# Tuning a minibinder against a CdiA-CT RNase domain

The target is a bacterial CdiA-CT RNase A domain-containing protein from Clostridia.

Target sequence: MVDLFADVPEGITLNTLQTIRRNLDQVGLYGGHTLRKHTDIQILALKSRLTKEDIRYATSYWDVEVANAVVSGIMRQFFDSSIAAWLKYKGSDWISLIGQFPQTVGYGFRKGEEKLEENLRKACLVLIKDADADWGFRILTSYPMFEGQERRRG

Starting binder: MSRKERKKAAVEASPDLSDDAKEYILEIIDKGINGLPPPEPGGFVLTPEQHLALIAIKKQLDEEDQ

Structure prediction before any mutation:
Amino acid sequence: MVDLFADVPEGITLNTLQTIRRNLDQVGLYGGHTLRKHTDIQILALKSRLTKEDIRYATSYWDVEVANAVVSGIMRQFFDSSIAAWLKYKGSDWISLIGQFPQTVGYGFRKGEEKLEENLRKACLVLIKDADADWGFRILTSYPMFEGQERRRG
Amino acid sequence: MSRKERKKAAVEASPDLSDDAKEYILEIIDKGINGLPPPEPGGFVLTPEQHLALIAIKKQLDEEDQ
Repeated sequence: MVDLFADVPEGITLNTLQTIRRNLDQVGLYGGHTLRKHTDIQILALKSRLTKEDIRYATSYWDVEVANAVVSGIMRQFFDSSIAAWLKYKGSDWISLIGQFPQTVGYGFRKGEEKLEENLRKACLVLIKDADADWGFRILTSYPMFEGQERRRG
Repeated sequence: MSRKERKKAAVEASPDLSDDAKEYILEIIDKGINGLPPPEPGGFVLTPEQHLALIAIKKQLDEEDQ
């Protein structure tokens, strides 16, 4: 379980940040197995998750190429701002990032609704600090989002 | 005031946290949980701006504790 307020070691040097920045297009490829868990998921499996888990939405990326492009896009959008600030501060173990895209990135269901939504254009990327990772962090998870998932009710 | 109490007050006063984000974060603090799993698909998701607001709060608390 990730501790939202736990102290972590001083993270990333300036030189490391510049190296990551130069290689942002490749970051999505390193999320491989993690991204596949949320990619090309069968409709019945999504419905099963909503029945078995206490969650409001179940979603999937269209395919691995879309998932990788989404991750790279979010990394590029937030690297010099939110991600860099997060990496420099030792007191935050993970960060969630939300991207908005001109094309659909996946599909899914709201709990209690039969209609498949195929027009999802938002996605979440969660990064977690990891001292054993090449860049001091890794992709924890990533998936398409419904509009309004950043609200607790609705 | 304890660090926990100062954290709750800073969260409640933050102009950069939505009411939903405040509610979520205050629940974590009140339960004494040192870690929630990151959001699951279908779970509540903090925006990157809200994460930065939390970082700013934690930095301020760290400065006060020195």

All structures and binding effects here are computed predictions, not measurements.

## The binder's proline-rich loop and third helix

What happens when the starting binder, the first parent, takes G to N at position 35 and P to Y at position 41? In its loop, G35 has no lasting contact, while P41 rests against target H38 and Y143.

Predicted affinity falls sharply, and the design cannot be placed reliably on the target. Tyrosine may fit poorly where a compact proline sat, but losing glycine's flexibility could also matter.

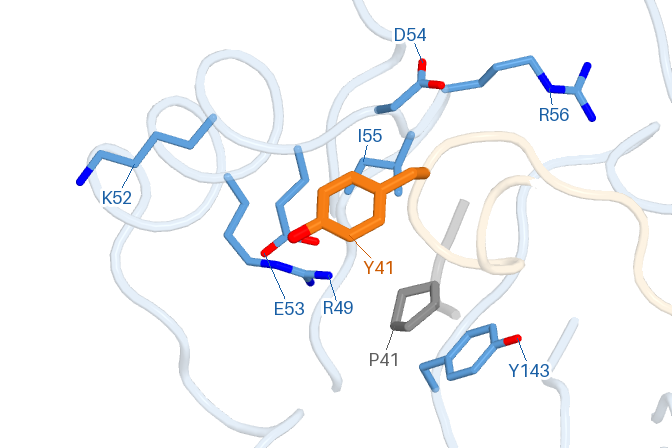
P to Y at position 41, overlaid on the parent's pose, with the old side chain gray, the new one orange and target residues including R49, R56 and Y143 blue. Here and below, any dashes link polar atoms that lie close in one sampled model; the text goes by what most predictions agree on, which may be fewer bonds.

How does the third helix respond to Q to L at position 50, H to Q at position 51 and K to W at position 58? Q50 has no regular partner. H51 lies against target W94, I95 and S96, hydrogen-bonding to S96's side chain and backbone. K58 touches target Y89 and bonds to the G91 backbone.

Predicted affinity is about unchanged, and the parent stays. Q51 still meets target W94 and I95 and bonds to the W94 and S96 backbones, so its amide may cover much of histidine's role. L50 stays free, and W58 only grazes target Y89.

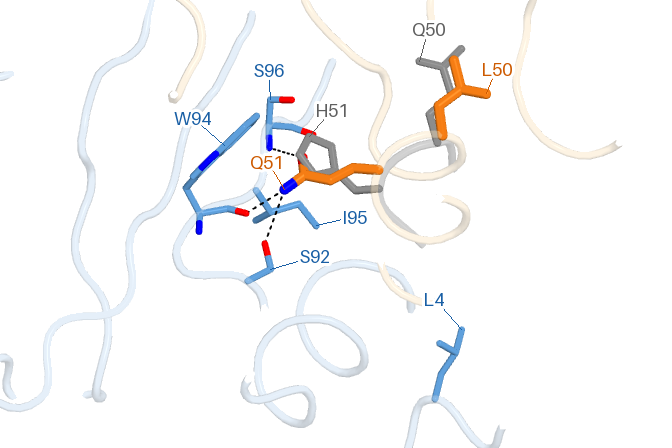
H to Q at position 51 and Q to L at position 50, with target W94, I95 and S96.

What follows from P to V at position 38, P to A at position 39 and H to N at position 51? Both prolines touch target W94, with P38 also reaching L140 and P39 reaching V126. H51 bonds to target S96.

The predicted loss is large, with no dependable binding mode. Proline rings stiffen a loop and sit well against aromatic faces, so removing both may be costly, though the histidine mutation could contribute.

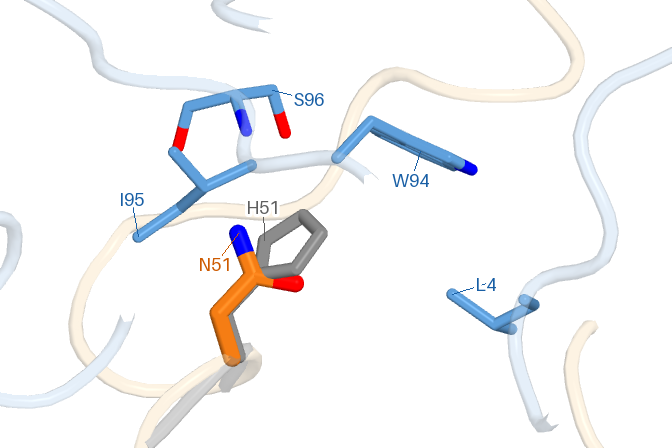
H to N at position 51, overlaid on the parent's pose near target W94, I95 and S96.

What is the effect of P to W at position 41 with H to L at position 51? The proline contacts target H38 and Y143, and the histidine lines the target strand from W94 to S96.

The predicted effect is strongly negative, and the binder's placement is uncertain. Leucine cannot supply histidine's side-chain hydrogen bonds, and tryptophan needs far more room than proline; either could be responsible.

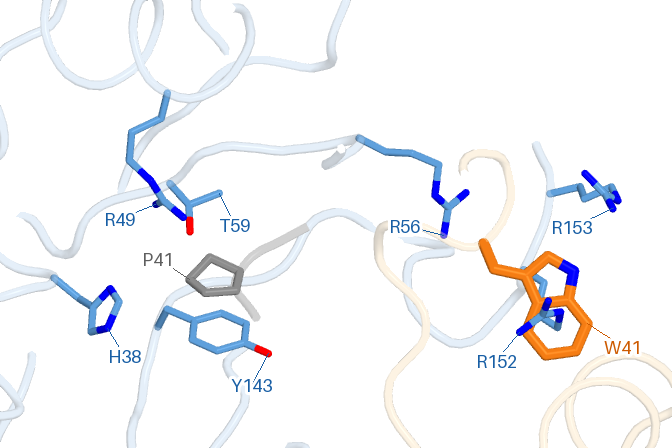
P to W at position 41, overlaid on the parent's pose near target H38, R49 and Y143.

How does a design fare with P to T at position 41 and K to F at position 58? P41 meets target H38 and Y143, while K58 meets target Y89 and G91.

Predicted affinity decreases, and no trustworthy arrangement emerges. A looser loop or the loss of lysine's hydrogen bond might account for it.

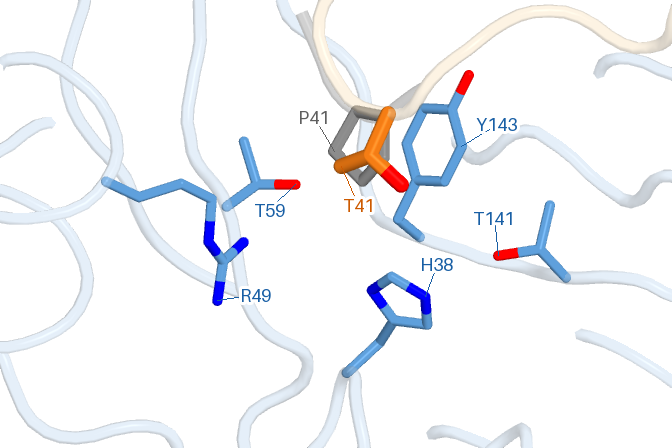
P to T at position 41, with target H38, R49 and Y143.

What about E to Q at position 27 with P to I at position 41? E27, in the second helix, forms a salt bridge with target R152, and P41 leans on target H38 and Y143.

This is a predicted loss, without a reliable structure to inspect. Glutamine removes the charge facing the arginine, and branched isoleucine may suit the loop less well than proline.

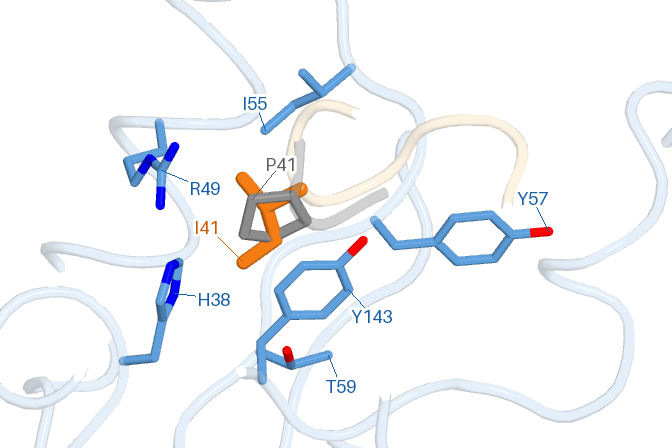
P to I at position 41, with target H38, Y57 and Y143.

How does the loop take N to Y at position 34, P to E at position 38 and E to Y at position 40? N34 has no consistent contact, P38 sits against target W94 and L140, and E40 brushes target Y143.

Predicted affinity falls steeply, leaving the complex poorly defined. One plausible cause is a charged glutamate facing two hydrophobic residues, although the tyrosines cannot be ruled out.

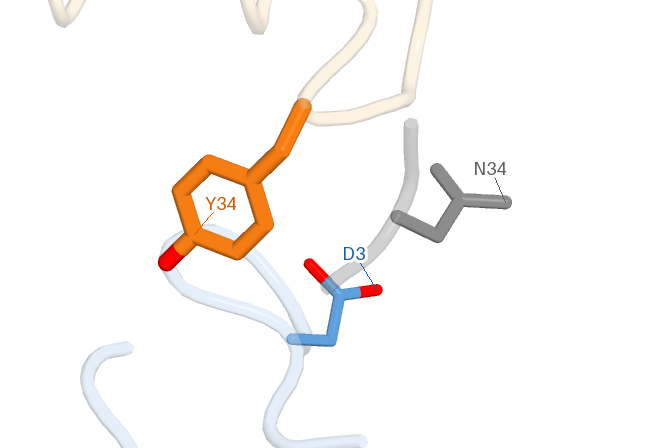
N to Y at position 34, overlaid on the parent's pose with target D3.

What comes of P to D at position 41 and K to N at position 58? P41 touches target H38 and Y143, while K58 touches target Y89 and bonds to the G91 backbone.

Predicted affinity rises, and this design becomes the parent. D41 forms salt bridges with target K37 and R49 and hydrogen-bonds to target H38, while N58 keeps contact with target Y89. The binder's G43 backbone also gains a bond to target Q149. A small acid seems suited to this basic patch, but neither mutation is tested alone.

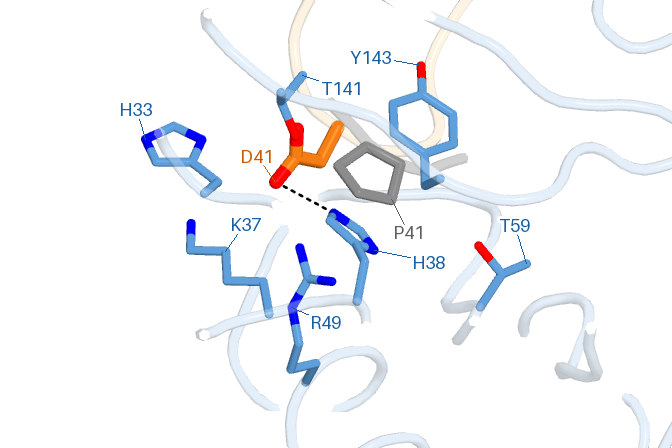
P to D at position 41, with target K37, H38 and R49.

Where do D to P at position 41, Q to D at position 50 and I to M at position 55 lead? D41 holds those salt bridges, Q50 is free, and I55 lies against target W86, Y89 and S92.

The predicted gain is large, making this the parent, with N58 carried along. P41 again meets target H38 and Y143, and its backbone bonds to target R49. Binder V45 adds a backbone bond with target Q149. D50 has no steady partner and M55 keeps isoleucine's neighbours, so the contacts do not fully explain the gain. Flexible methionine may fit the aromatic patch better.

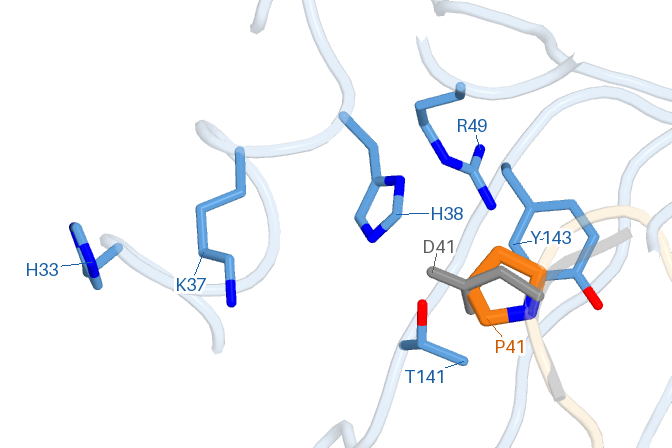
D to P at position 41, with target H38, R49 and Y143.

## The target's S96 strand and arginine-rich tail

What results from I to N at position 28 and H to N at position 51? I28, in the second helix, makes no sustained target contact. H51 spans target W94, I95 and S96.

Predicted affinity falls. N51 preserves the hydrogen bonds to target S96 and touches I95, but no longer lies against W94, suggesting that those bonds alone are insufficient. N28 remains off the interface, though it might disturb the binder's fold.

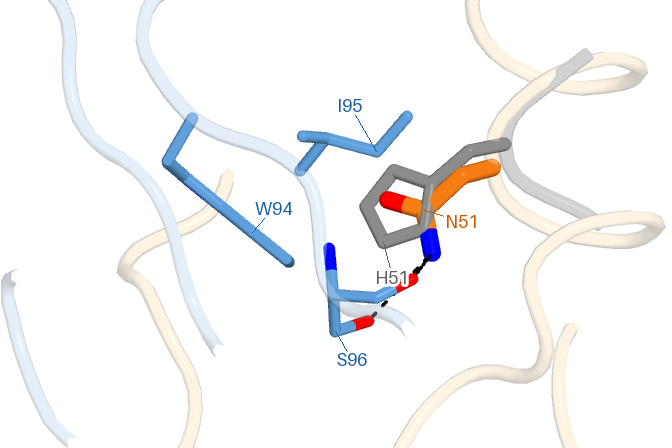
H to N at position 51, with target W94, I95 and S96.

How do D to R at position 20, E to D at position 40 and L to K at position 52 act together? D20 touches target R151 and R152, bonding to the latter's backbone. E40 skims target Y143, and L52 rests on target S82.

They bring a large predicted loss and no credible placement. R20 may be repelled by the target's arginines, and K52 puts a charge where a nonpolar side chain made contact.

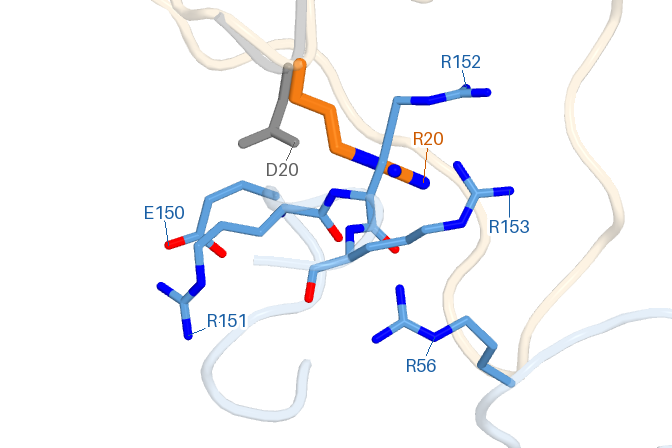
D to R at position 20, overlaid on the parent's pose near target R151, R152 and R153.

What changes with H to M at position 51 and K to W at position 59? H51 both packs and hydrogen-bonds along the target strand, and K59 lies against target Y89.

The predicted effect is negative. M51 retains contact with target W94 and I95 but loses the S96 bonds, so packing alone may not suffice either. W59 only brushes target L4 and Y89, and binder N58 and D62 lose their hold on that tyrosine, offering another explanation.

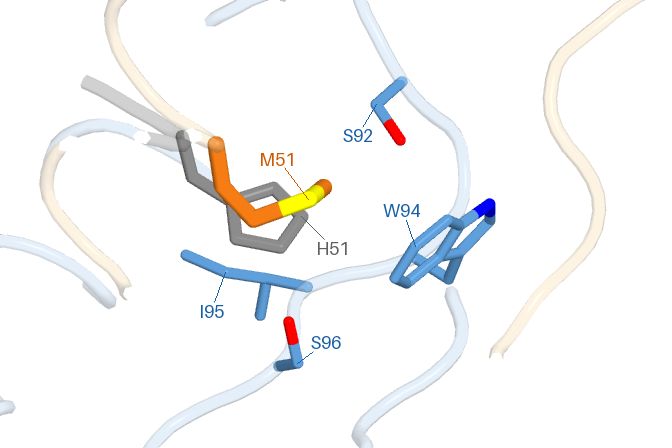
H to M at position 51, with target W94, I95 and S96.

What is expected from P to D at position 38 with L to A at position 52? P38 contacts target W94 and L140, and L52 contacts target S82.

Predicted affinity decreases greatly, and the binding geometry is unresolved. Unlike position 41, position 38 faces hydrophobic residues, which probably offer an acid little compensation for shedding water. Alanine also removes most of leucine's surface.

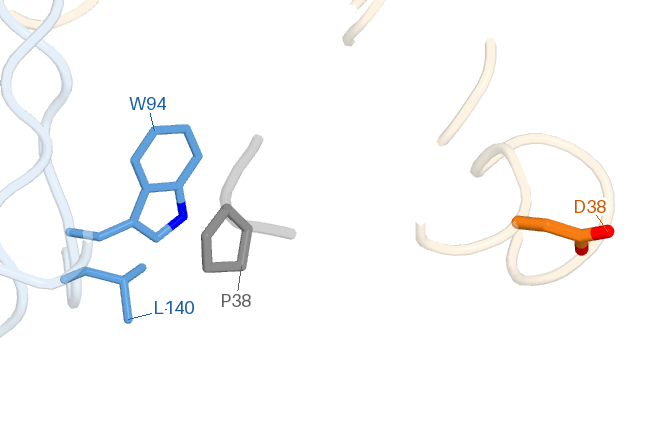
P to D at position 38, overlaid on the parent's pose near target W94 and L140.

How does the parent respond to Y to N at position 24, E to D at position 27 and K to R at position 59? Y24 lies against target R152, E27 pairs with its charge, and K59 touches target Y89.

A large predicted loss follows, with no convincing complex. Two mutations conserve charge, but the shorter side chains at positions 24 and 27 may no longer reach the target arginine.

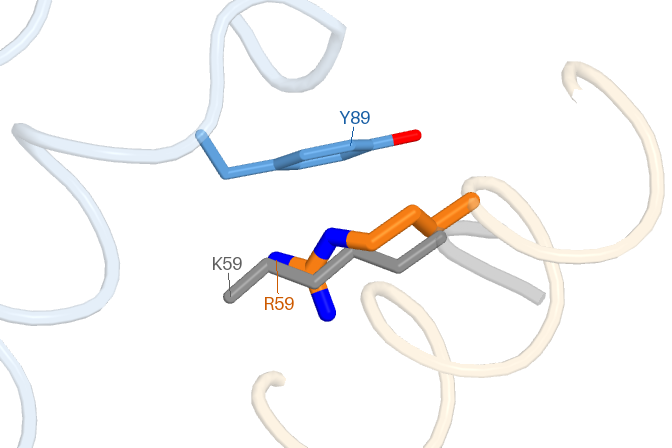
K to R at position 59, with target Y89.

What do D to E at position 20, P to Q at position 41 and M to I at position 55 produce? D20 meets target R151 and R152; P41 meets target H38, R49 and Y143; M55 meets target W86, Y89 and S92.

Predicted affinity decreases. E20 gains a salt bridge with target R153, and Q41 bonds to target R49 and T59, but I55 loses target S92. Binder G42 and V45 also lose backbone bonds to target Y57 and Q149, and binder E23 loses its bridge to target R152. The new polar contacts apparently do not repay these losses.

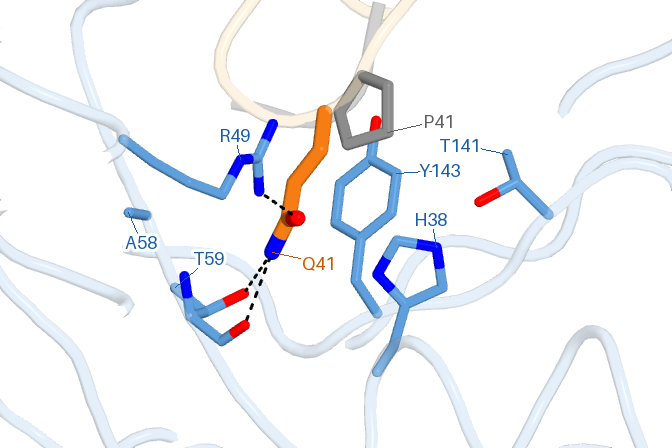
P to Q at position 41, with target R49, T59 and Y143.

## The binder's third helix and the loop leading into it

What happens with H to Y at position 51, L to F at position 52 and K to A at position 59? These residues contact the target's S96 strand, S82 and Y89, respectively.

The predicted effect is strongly negative. Both new rings reach target W86, and Y51 bonds to target S92 and the W94 backbone, but the S96 bonds disappear. A59 loses contact, and binder P48 leaves target F78. The bulkier rings may shift the helix, sacrificing existing interactions for new ones.

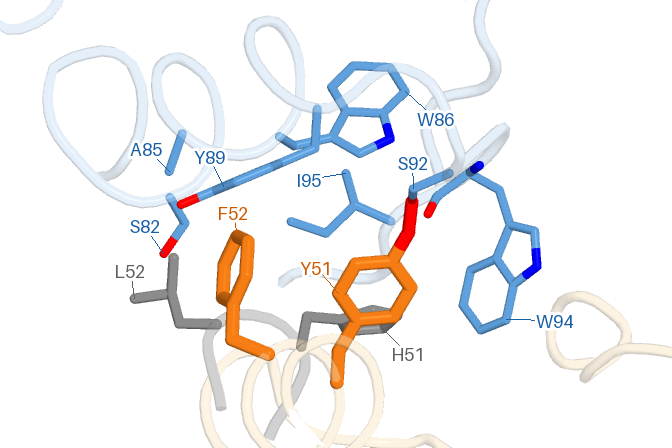
H to Y at position 51 and L to F at position 52, with target S82, W86 and W94.

How do H to Q at position 51, M to I at position 55 and N to W at position 58 combine? H51 lines the target's S96 strand, M55 touches target W86, Y89 and S92, and N58 touches target Y89.

Predicted affinity falls sharply. Q51 touches target I95 and bonds to S96, but lacks the W94 contact and backbone bonds it made earlier. I55 loses target S92, while W58 keeps target Y89. The same three residues appeared in the earlier neutral design, so their effect probably depends on the surrounding sequence and the parent used for comparison.

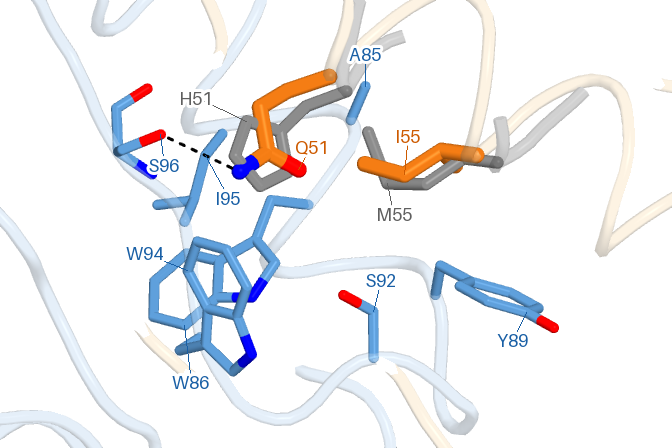
H to Q at position 51 and M to I at position 55, with target W86, Y89 and S96.

What follows from P to Y at position 41, F to G at position 44 and D to W at position 62? P41 contacts target H38, R49 and Y143, F44 lies along target E150 to R152, and D62 hydrogen-bonds to target Y89.

The predicted loss is large, and the binder has no well-supported position. Glycine removes an aromatic contact and may slacken the loop, though either bulky replacement could contribute.

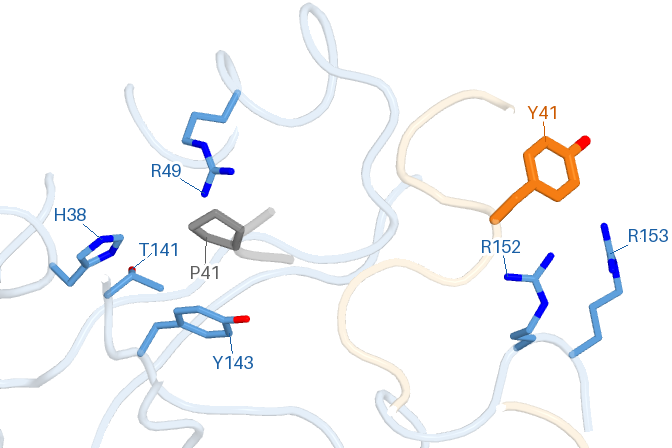
P to Y at position 41, overlaid on the parent's pose near target H38, R49 and Y143.

What is the result of L to H at position 46 and P to V at position 48? L46 bonds through its backbone to target S96, and P48 sits against target F78 and L97.

Predicted affinity decreases greatly. Both replacements keep those contacts, although binder L52 loses target S82, so the contacts explain little. Proline may help set the start of the third helix in a way valine cannot.

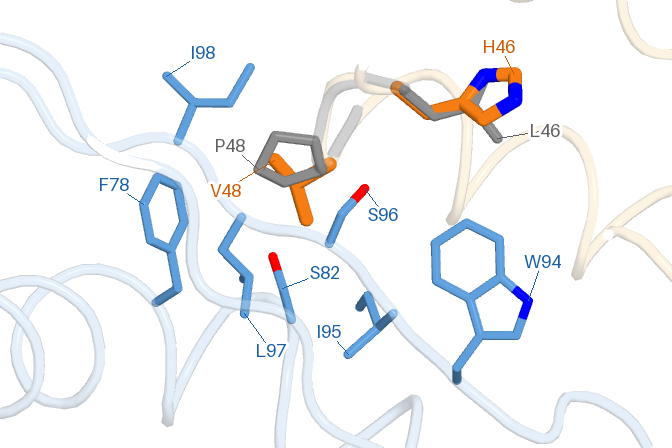
P to V at position 48 and L to H at position 46, with target F78, S96 and L97.

## The whole interface

The best design by prediction differs from the start by Q to D at position 50, I to M at position 55 and K to N at position 58.

Its sequence: MSRKERKKAAVEASPDLSDDAKEYILEIIDKGINGLPPPEPGGFVLTPEDHLALMAINKQLDEEDQ

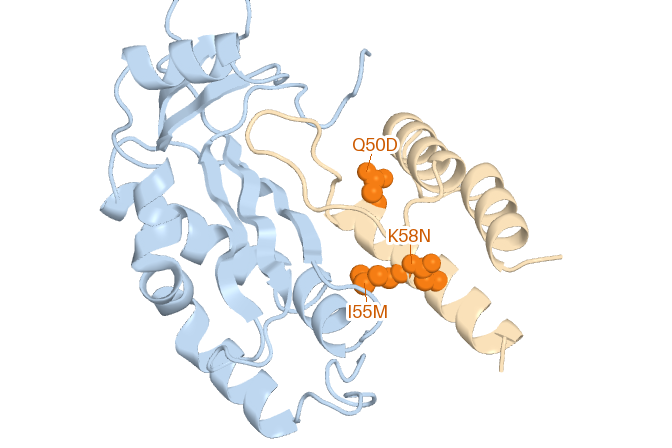
The final complex, with the target pale blue, the binder pale orange and side chains that differ from the start as orange spheres.

The predictions favor a proline-rich binder loop, with P38 and P39 against target W94, F44 along the target's tail, and hydrophobic V45 against target I98, C124 and M145. Position 41 appears best served by proline, with aspartate an alternative that reaches the nearby positive charges.

In the binder's third helix, they favor P48, nonpolar L52, and a residue at position 51 that, like histidine, both lies against target W94 and bonds to the S96 backbone. M55 and N58 accompany the predicted gains near target Y89. In the second helix, acidic side chains at positions 20, 23 and 27 join aromatic Y24 around target R152.

The predictions disfavor designs that put acids at position 38, aromatic rings at position 41 or positive charge at positions 20 and 52, or that trade backbone hydrogen bonds for added bulk. Because every design combines mutations, these preferences for individual positions remain inferences.